# Mutating a minibinder against a Sinomonas HPt domain-containing protein

The binder covers a mostly helical surface on an HPt domain-containing protein from Sinomonas. Nonpolar side chains, including valine, phenylalanine and methionine, share this surface with an acidic glutamate-aspartate pair and several arginines.

Target sequence, possibly one domain of the full protein: MSTKETVVTAPGIVSERAGGVQPLINPAALQILAEDVGPETAASFSRAFVRLWPRRRDSLIAALGQDDYAAAHDAALSLRTSSAMVGASRLAGLAGQLERCLRAEGTAAATRFLPSILECGPHTLSRLSNDSGS

Starting minibinder, 70 residues: MERESYPDKIIEIILKLLNEEESEDYVLHELARELRQGEYIDWRRLIRVMKRHGIPTETIAKVILEMAEI

A model of the two together, with the target as the first chain:
């Protein structure tokens, strides 16, 4: 009884595995891509993902802010697909949630996923920019 | 169940890269538009299907890099 309540009030274990939903990066994705199309292409894809993040971020923000369903759907799908290919599993999951909400409830409702995506993106980029060493 | 045929429309567009003198930019733009309209694409399966259809690795790599730009 005693120790369990302490753990509940301080979910540090959950914090350690807060991404327990999905890891920030699944390195297997780029490894498999490299096996299929070559390591240089996989590296180029990863660099392009990092380079294009600001554009994808801004496109999604603008589409949602303008209540532009078609643009928001395009931006969400682009982010989801590219994130999955590079192994950004957490970002891909968030983009998928936004896309599903967009389709079911519209642009205004889907905007609630934007803060999580904006927070996750820079962490993803940091990991991918350092991937040559790790 | 349609694992073999998924995604047939995507493969049809990609085959234009092999069979047509049509600009790569034009065909890849058509591909990007089609990918954006559809459901989430399983890229690993897409690569395997392209290889099954005899699409060369260098062409597959071009498709992958264009997906990065979408």
């Amino acid at each position: 009884m005693s120790t369990k309540e302490t753990v509940v009030t301080a979910p540090g274990i959950v914090s350690e595995r807060a991404g327990g939903v999905q890891p920030l990066i699944n390195p297997a994705a780029l490894q498999i891509l490299a096996e299929d199309v070559g390591p240089e292409t996989a590296a180029s894809f990863s660099r392009a993902f990092v380079r294009l993040w600001p554009r994808r971020r801004d496109s999604l923000i603008a589409a949602l802010g303008q209540d532009d369903y078609a643009a928001a759907h395009d931006a969400a799908l682009s982010l989801r697909t590219s994130s999955a290919m590079v192994g950004a599993s957490r970002l891909a999951g968030l983009a998928g949630q936004l896309e599903r909400c967009l389709r079911a409830e519209g642009t205004a409702a889907a905007t609630r996923f934007l803060p999580s995506i904006l927070e996750c993106g820079p962490h993803t980029l940091s990991r991918l920019s350092n991937d040559s060493g790790s | 169940m349609e694992r073999e045929s998924y995604p047939d429309k995507i493969i049809e567009i990609i085959l234009k890269l092999l069979n047509e003198e049509e600009s790569e930019d034009y065909v890849l733009h058509e591909l990007a538009r089609e990918l954006r309209q559809g459901e989430y694409i399983d890229w690993r399966r897409l690569i395997r299907v392209m290889k099954r259809h005899g699409i060369p690795t260098e062409t597959i790599a071009k498709v992958i890099l264009e997906m990065a730009e979408i």

At the start, the binder's third helix meets target Ile32, Asp36 and Met85, while its fourth runs past target Val37, Thr41 and Phe45 toward Arg51 and Arg56. Every structure and outcome here comes from computation, not from measurement.

## 1. Design L65V

L65V shortens binder Leu65, which rests against target Thr41, Ser44 and Phe45 from the fourth helix. With L65V applied, binding to the target is predicted to be reduced. Val65 only grazes target Thr41 and Ser44, suggesting that valine lacks the reach to pack well here. The starting design is kept.

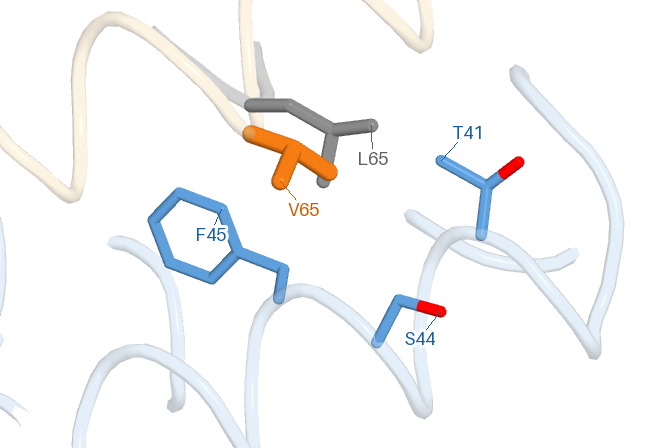
L65V beside target Thr41, Ser44 and Phe45, with the old side chain gray, the new one orange and target residues blue. Only one of the repeated predictions is pictured each time, with dashes for its possible hydrogen bonds; some don't hold up in repeat predictions, and the text doesn't count them.

## 2. Design Y40R, I60F, I70R

Binder Tyr40, in a loop, lies on target Arg80, Thr81 and Ala84. Binder Ile60 touches target Val37, and the terminal Ile70 hydrogen-bonds through its backbone to target Ser78. Owing to Y40R, I60F and I70R, the complex is predicted to weaken greatly. No reliable pose emerges, so the loss cannot be traced to any one mutation, and all are dropped.

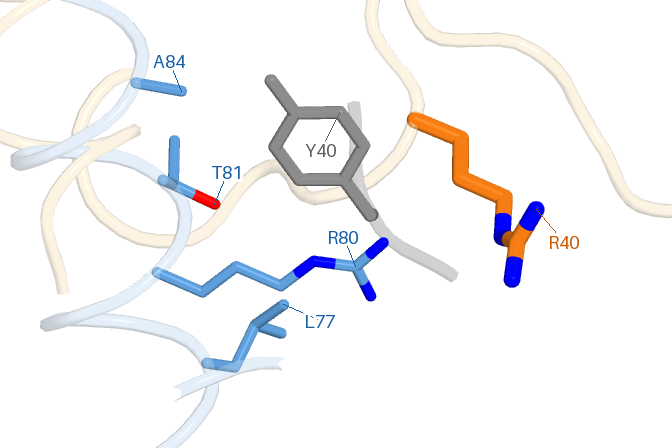
Y40R overlaid on the earlier pose, near target Arg80, Thr81 and Ala84.

## 3. Design L35R, I60E, L65I

Binder Leu35, in the second helix, brushes target Leu77, while binder Ile60 and Leu65 cover target Val37, Thr41, Ser44 and Phe45. Adding L35R, I60E and L65I to the binder is expected to make binding much weaker. The variant's placement is uncertain. Putting charges at nonpolar contacts may be costly, though no mutation is isolated. The starting design stands.

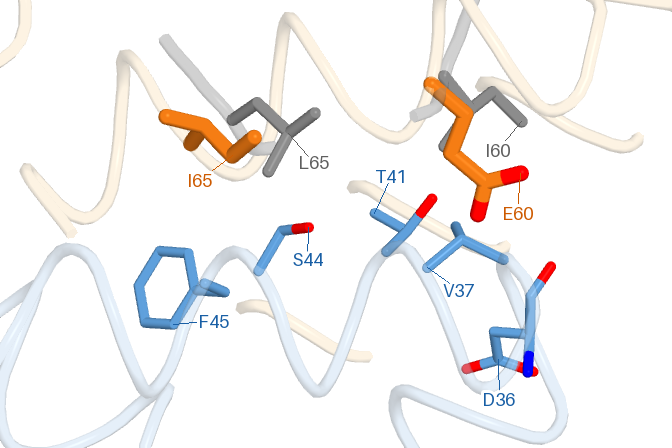
L65I and I60E overlaid on the earlier pose, near target Asp36, Val37 and Phe45.

## 4. Design A61D

A61D puts a carboxylate where binder Ala61, in the fourth helix, meets target Thr41. For binding to the target, A61D is computed to be strongly unfavorable. No convincing bound arrangement appears. Aspartate may be too large, or too costly to strip of water, at this close contact. Alanine stays.

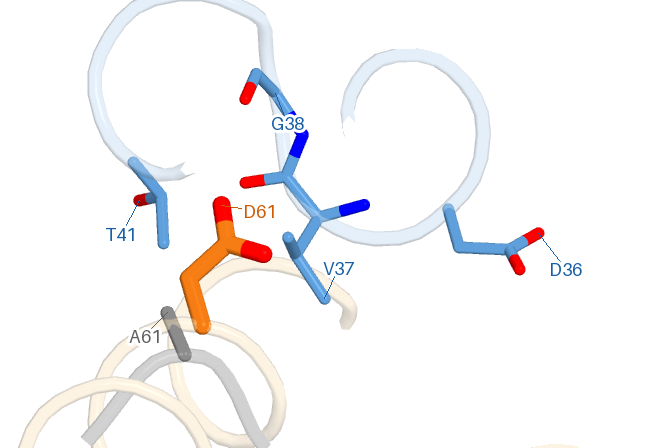
A61D overlaid on the earlier pose, near target Val37, Gly38 and Thr41.

## 5. Design I70G

Binder Ile70 ends the chain, its backbone bonded to target Ser78. Introduce I70G and what you get is a steep decline in predicted binding. The pose becomes uncertain. Glycine could make the same backbone bond, so that contact does not explain the loss, although a more flexible terminus might. Isoleucine is retained.

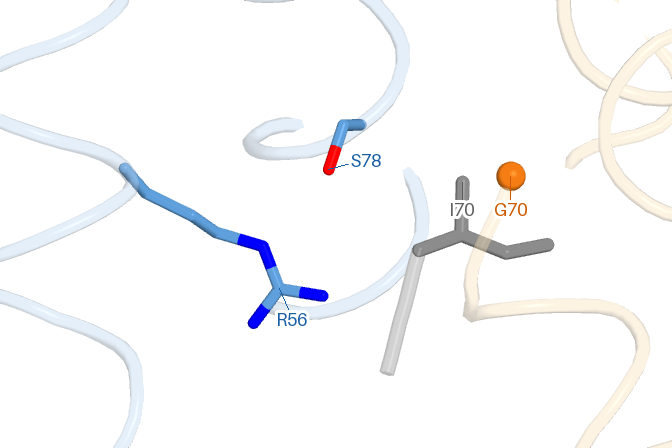
I70G overlaid on the earlier pose, with target Arg56 and Ser78.

## 6. Design R36E, K51G, A68I

Binder Arg36 touches target Asp74, and binder Lys51 forms a salt bridge and a hydrogen bond with target Asp36. Binder Ala68 sits on target Phe45, its backbone bonded to target Arg56. The R36E, K51G, A68I variant is predicted to bind less avidly than the best design so far. Its contacts cannot be assigned reliably. Charge repulsion, a lost salt bridge and crowding are all plausible causes, and the set is discarded.

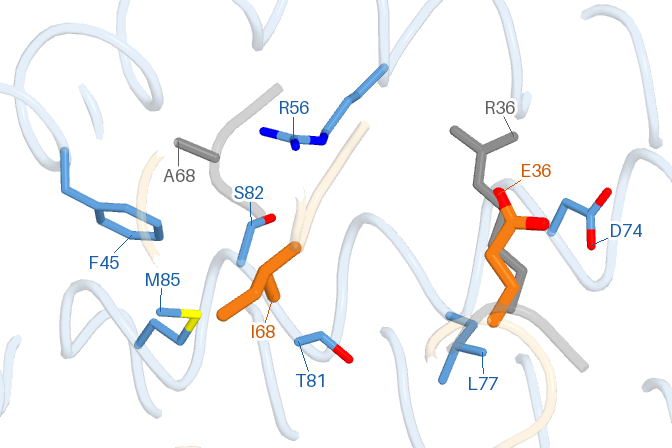
A68I and R36E overlaid on the earlier pose, near target Phe45, Arg56 and Asp74.

## 7. Design R44L

Binder Arg44, in the third helix, leans on target Ile32. With R44L applied, predicted binding is reduced. Leu44 meets target Ala29 instead, and binder Tyr40 loses target Thr81 and Ala84. The new nonpolar contact apparently fails to repay those losses, so Arg44 remains.

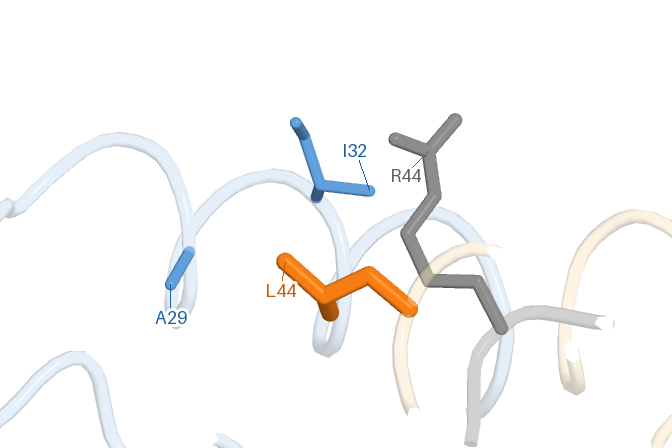
R44L with target Ala29 and Ile32.

## 8. Design A61V

A61V adds a branched side chain where binder Ala61 touches target Thr41. Owing to A61V, the modelled complex weakens. The binder shifts, bringing Val61 onto target Ser44 and Phe45, while binder Tyr40, Arg44 and Thr57 lose target Ala84, Ile32 and Val37, respectively. Together with A61D, this suggests little room beyond a methyl group. The starting design is still the best so far.

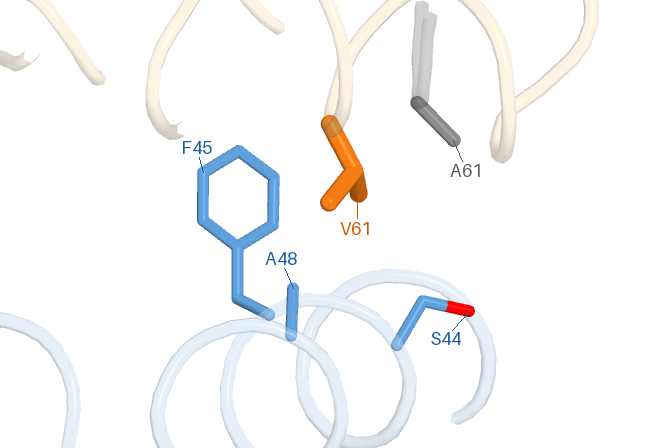
A61V near target Ser44, Phe45 and Ala48, with the old binder overlaid on the new pose.

## 9. Design I60R

Binder Ile60 makes a nonpolar contact from the fourth helix to target Val37. Adding I60R to the binder is expected to make binding tighter.

Arg60 hydrogen-bonds to the backbone of target Asp36. Binder Trp43 gains target Ile32, and binder Ile64 gains target Val37 and Thr41. In exchange, binder Tyr40 loses target Ala84, and binder Lys51 keeps only its salt bridge to target Asp36. Arginine probably suits this spot because it can reach the acidic end of a target helix, where backbone carbonyls are available. I60R is carried forward.

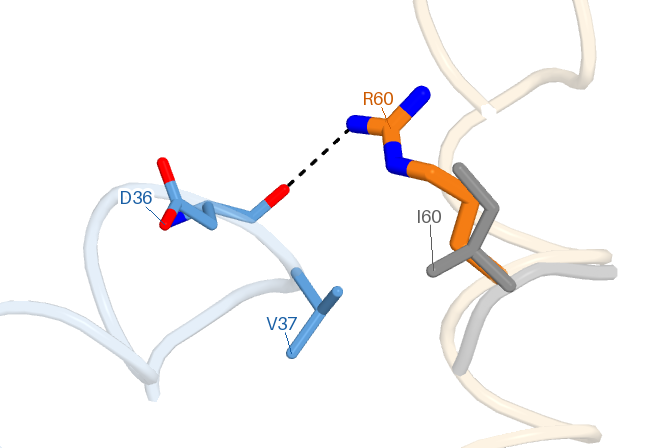
I60R with target Asp36 and Val37.

## 10. Design W43G, T57Q, M67L

Binder Trp43 spreads from the third helix over target Ala29, Ile32, Leu33, Ala84 and Met85. In the binder's fourth helix, Thr57 touches target Val37 and Met67 touches target Met85. Introduce W43G, T57Q and M67L and what you get is an improvement in predicted binding.

Gln57 keeps target Val37 and adds a hydrogen bond to the backbone of target Glu35. Gly43 and Leu67 only skim target Met85 and Phe45, respectively, and binder Ile64 loses target Leu33 and Thr41. The new bond may help, but the contacts do not explain why so much packing can be spared, and no mutation earns the credit alone. All three join the best design so far.

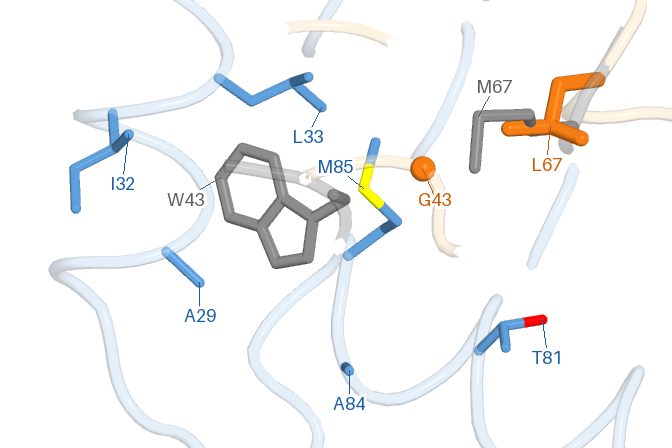
W43G and M67L near target Ile32, Leu33, Ala84 and Met85.

## 11. Design E39S

Binder Glu39 sits in a loop without lasting contact with the target. The E39S variant is predicted to bind about as well as the best design so far. Ser39 just reaches target Leu77, consistent with a peripheral position. The mutation is not adopted.

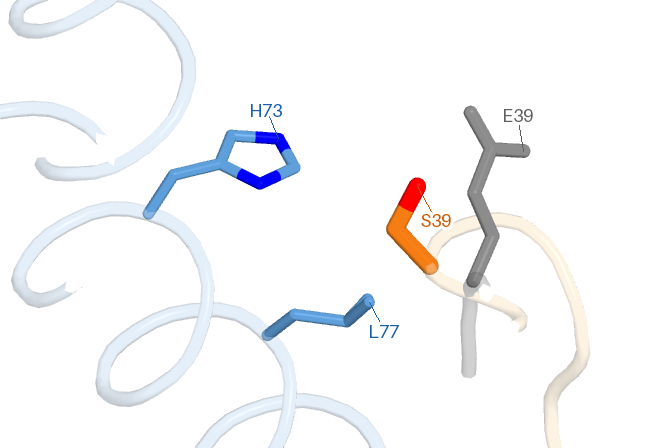
E39S with target His73 and Leu77.

## 12. Design R44A, A68V, I70A

Binder Arg44 now lightly touches target Ala29, Ala84 and Met85. Binder Ala68 engages target Phe45 and Arg56, and binder Ile70 bonds to target Ser78. With R44A, A68V and I70A applied, computed binding is much reduced.

Ala44 grazes target Met85, and Val68 keeps alanine's contacts while adding target Ala48. Ala70 loses the backbone bond and merely brushes target Arg55. A loosened terminus would agree with I70G, though the other mutations may contribute. None is kept.

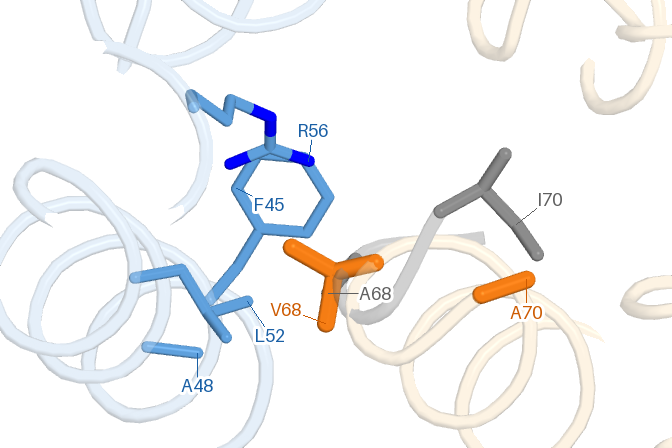
A68V and I70A near target Phe45, Ala48 and Arg56.

## 13. Design R44E, L65Q, A68L

These mutations replace the lightly engaged binder Arg44, along with Leu65 on target Thr41 and Ala68 on target Phe45. Owing to R44E, L65Q and A68L, the complex is expected to weaken sharply.

In a shifted pose, Glu44 meets target Ile32, Gln65 meets target Phe45, and Leu68 extends to target Phe49 and Ser82. Binder Ala61 leaves target Thr41, and binder Glu69 loses its salt bridge to target Arg51. Extra bulk at binder position 68 may displace the helix, but that effect is not isolated. The set is dropped.

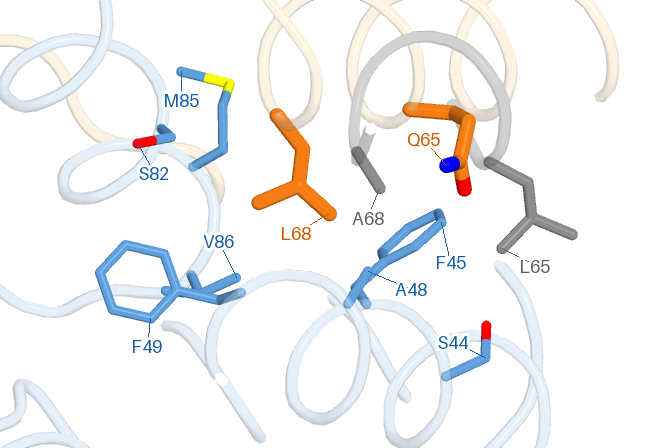
A68L and L65Q near target Phe45, Phe49 and Ser82.

## 14. Design R44E, I64F, E69D

Binder Ile64 nestles among target Val37, Phe45 and Met85, binder Glu69 pairs with target Arg51, and binder Arg44 makes only glancing contacts. Adding R44E, I64F and E69D is expected to make binding far weaker.

The binder moves, placing Phe64 on target Leu33 and Phe45, and binder Glu44 on target Ala29 and Ile32. Asp69 loses the salt bridge. New contacts, including a salt bridge from binder Arg36 to target Asp74, do not compensate. Phenylalanine may be too bulky, or aspartate too short. The best design so far is unchanged.

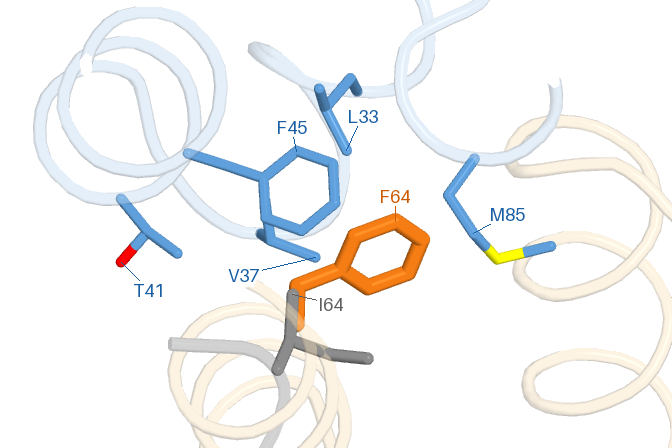
I64F among target Leu33, Val37, Phe45 and Met85.

## 15. Design K51R

Binder Lys51, in the third helix, forms a salt bridge with target Asp36. K51R has essentially no computed effect on binding to the target. Arg51 of the binder preserves the bridge, although binder Ile64 loses target Met85. Either positive side chain seems adequate, and lysine stays.

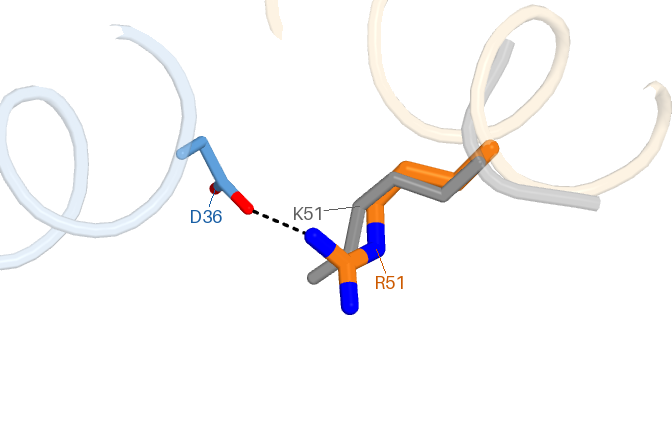
K51R with target Asp36.

## 16. Design R60F, A61Y, A68G

Binder Arg60 bonds to the backbone of target Asp36, while binder Ala61 and Ala68 rest on target Thr41 and Phe45. Introduce R60F, A61Y and A68G and what you get is a large decline in predicted binding. No dependable pose results. Phenylalanine cannot supply arginine's hydrogen bond, tyrosine may crowd the interface, and glycine may loosen the helix. Their shares are unknown, and none is retained.

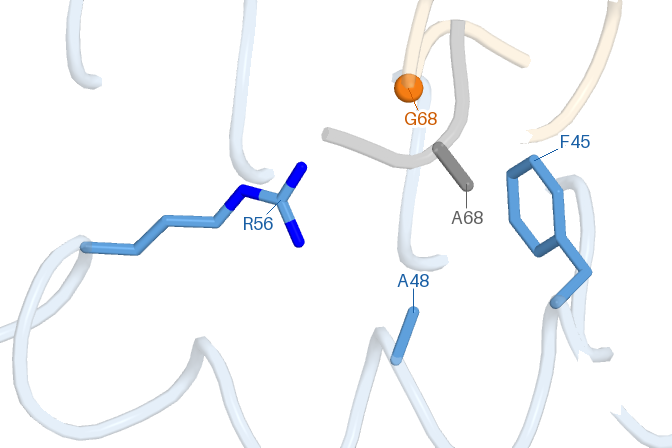
A68G overlaid on the earlier pose, near target Phe45, Ala48 and Arg56.

## 17. Design R44M, R60N, I70Q

Binder Arg44 skims target Ala29, Ala84 and Met85, while binder Arg60 and Ile70 hydrogen-bond to target Asp36 and Ser78. The R44M, R60N, I70Q variant is predicted to bind much less avidly than the best design so far. Its position on the target is unresolved. Disturbing both hydrogen-bonding sites could unsettle the fourth helix, and the mutations are set aside.

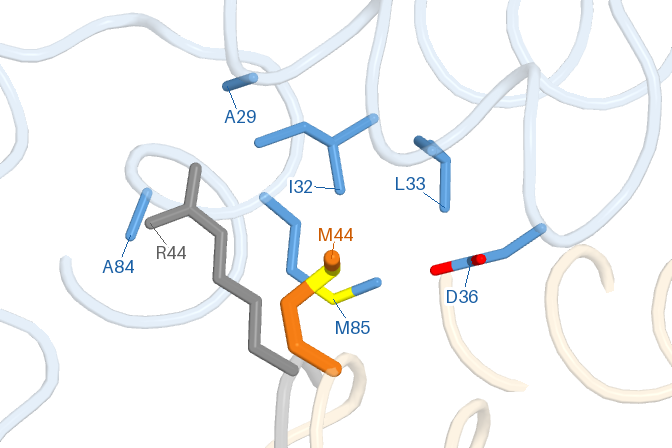
R44M near target Ala29, Ile32, Ala84 and Met85.

## 18. Design I47N

Binder Ile47, in the third helix, lies against target Asp36 and Val37. For binding to the target, I47N is predicted to be unfavorable. Asn47 hydrogen-bonds to target Asp36, and binder Tyr6 gains target Asp74 and Leu77, but binder positions 47 and 64 both lose their packing against target Val37. Covering that valine appears more valuable than the added polar bond. Isoleucine stays.

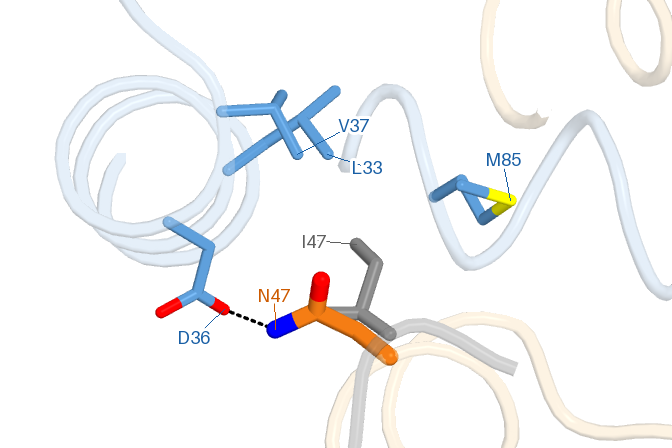
I47N with target Leu33, Asp36, Val37 and Met85.

## The final design and what the target wants

Design 10 is the best overall. It carries W43G, T57Q, I60R and M67L, has a confidently modelled interface, and is predicted to bind far better than the start.

Final sequence: MERESYPDKIIEIILKLLNEEESEDYVLHELARELRQGEYIDGRRLIRVMKRHGIPQETRAKVILELAEI

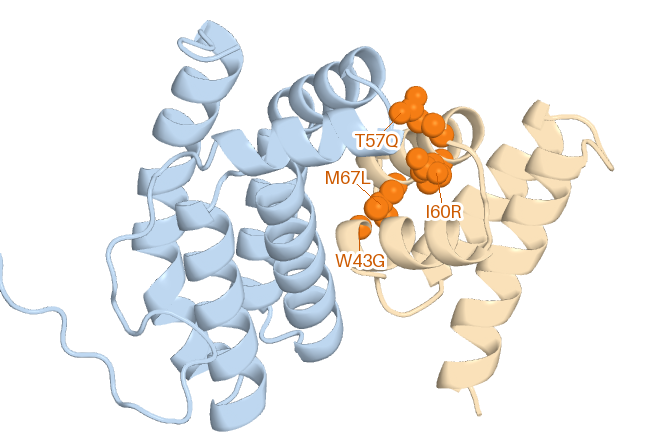
The whole final complex, with the target pale blue, the binder pale orange and side chains that differ from the start as orange spheres.

The predictions favor an interface carried by the binder's fourth helix with support from the third. At its center they favor aliphatic binder side chains: Ile47 against target Val37, Ile64 among target Val37, Phe45 and Met85, and Leu65 on target Thr41. Small alanine is preferred at binder position 61. It may also be preferred at 68, against target Phe45, although that position changes only alongside others.

At the target's acidic edge, the predictions favor long hydrogen-bond donors. Binder Arg60 reaches the backbone of target Asp36, and binder Gln57, whose individual benefit is untested, reaches that of target Glu35. Lysine or arginine at binder position 51 pairs with target Asp36. At the other end, the favored design keeps binder Glu69 paired with target Arg51, and the backbones of binder Ala68 and Ile70 bonded to target Arg56 and Ser78.

On the binder, the predictions argue against valine or aspartate at 61, valine at 65, asparagine at 47, leucine at 44 and glycine at 70. Added contacts bring no predicted gain in the designs where they come with a shifted pose.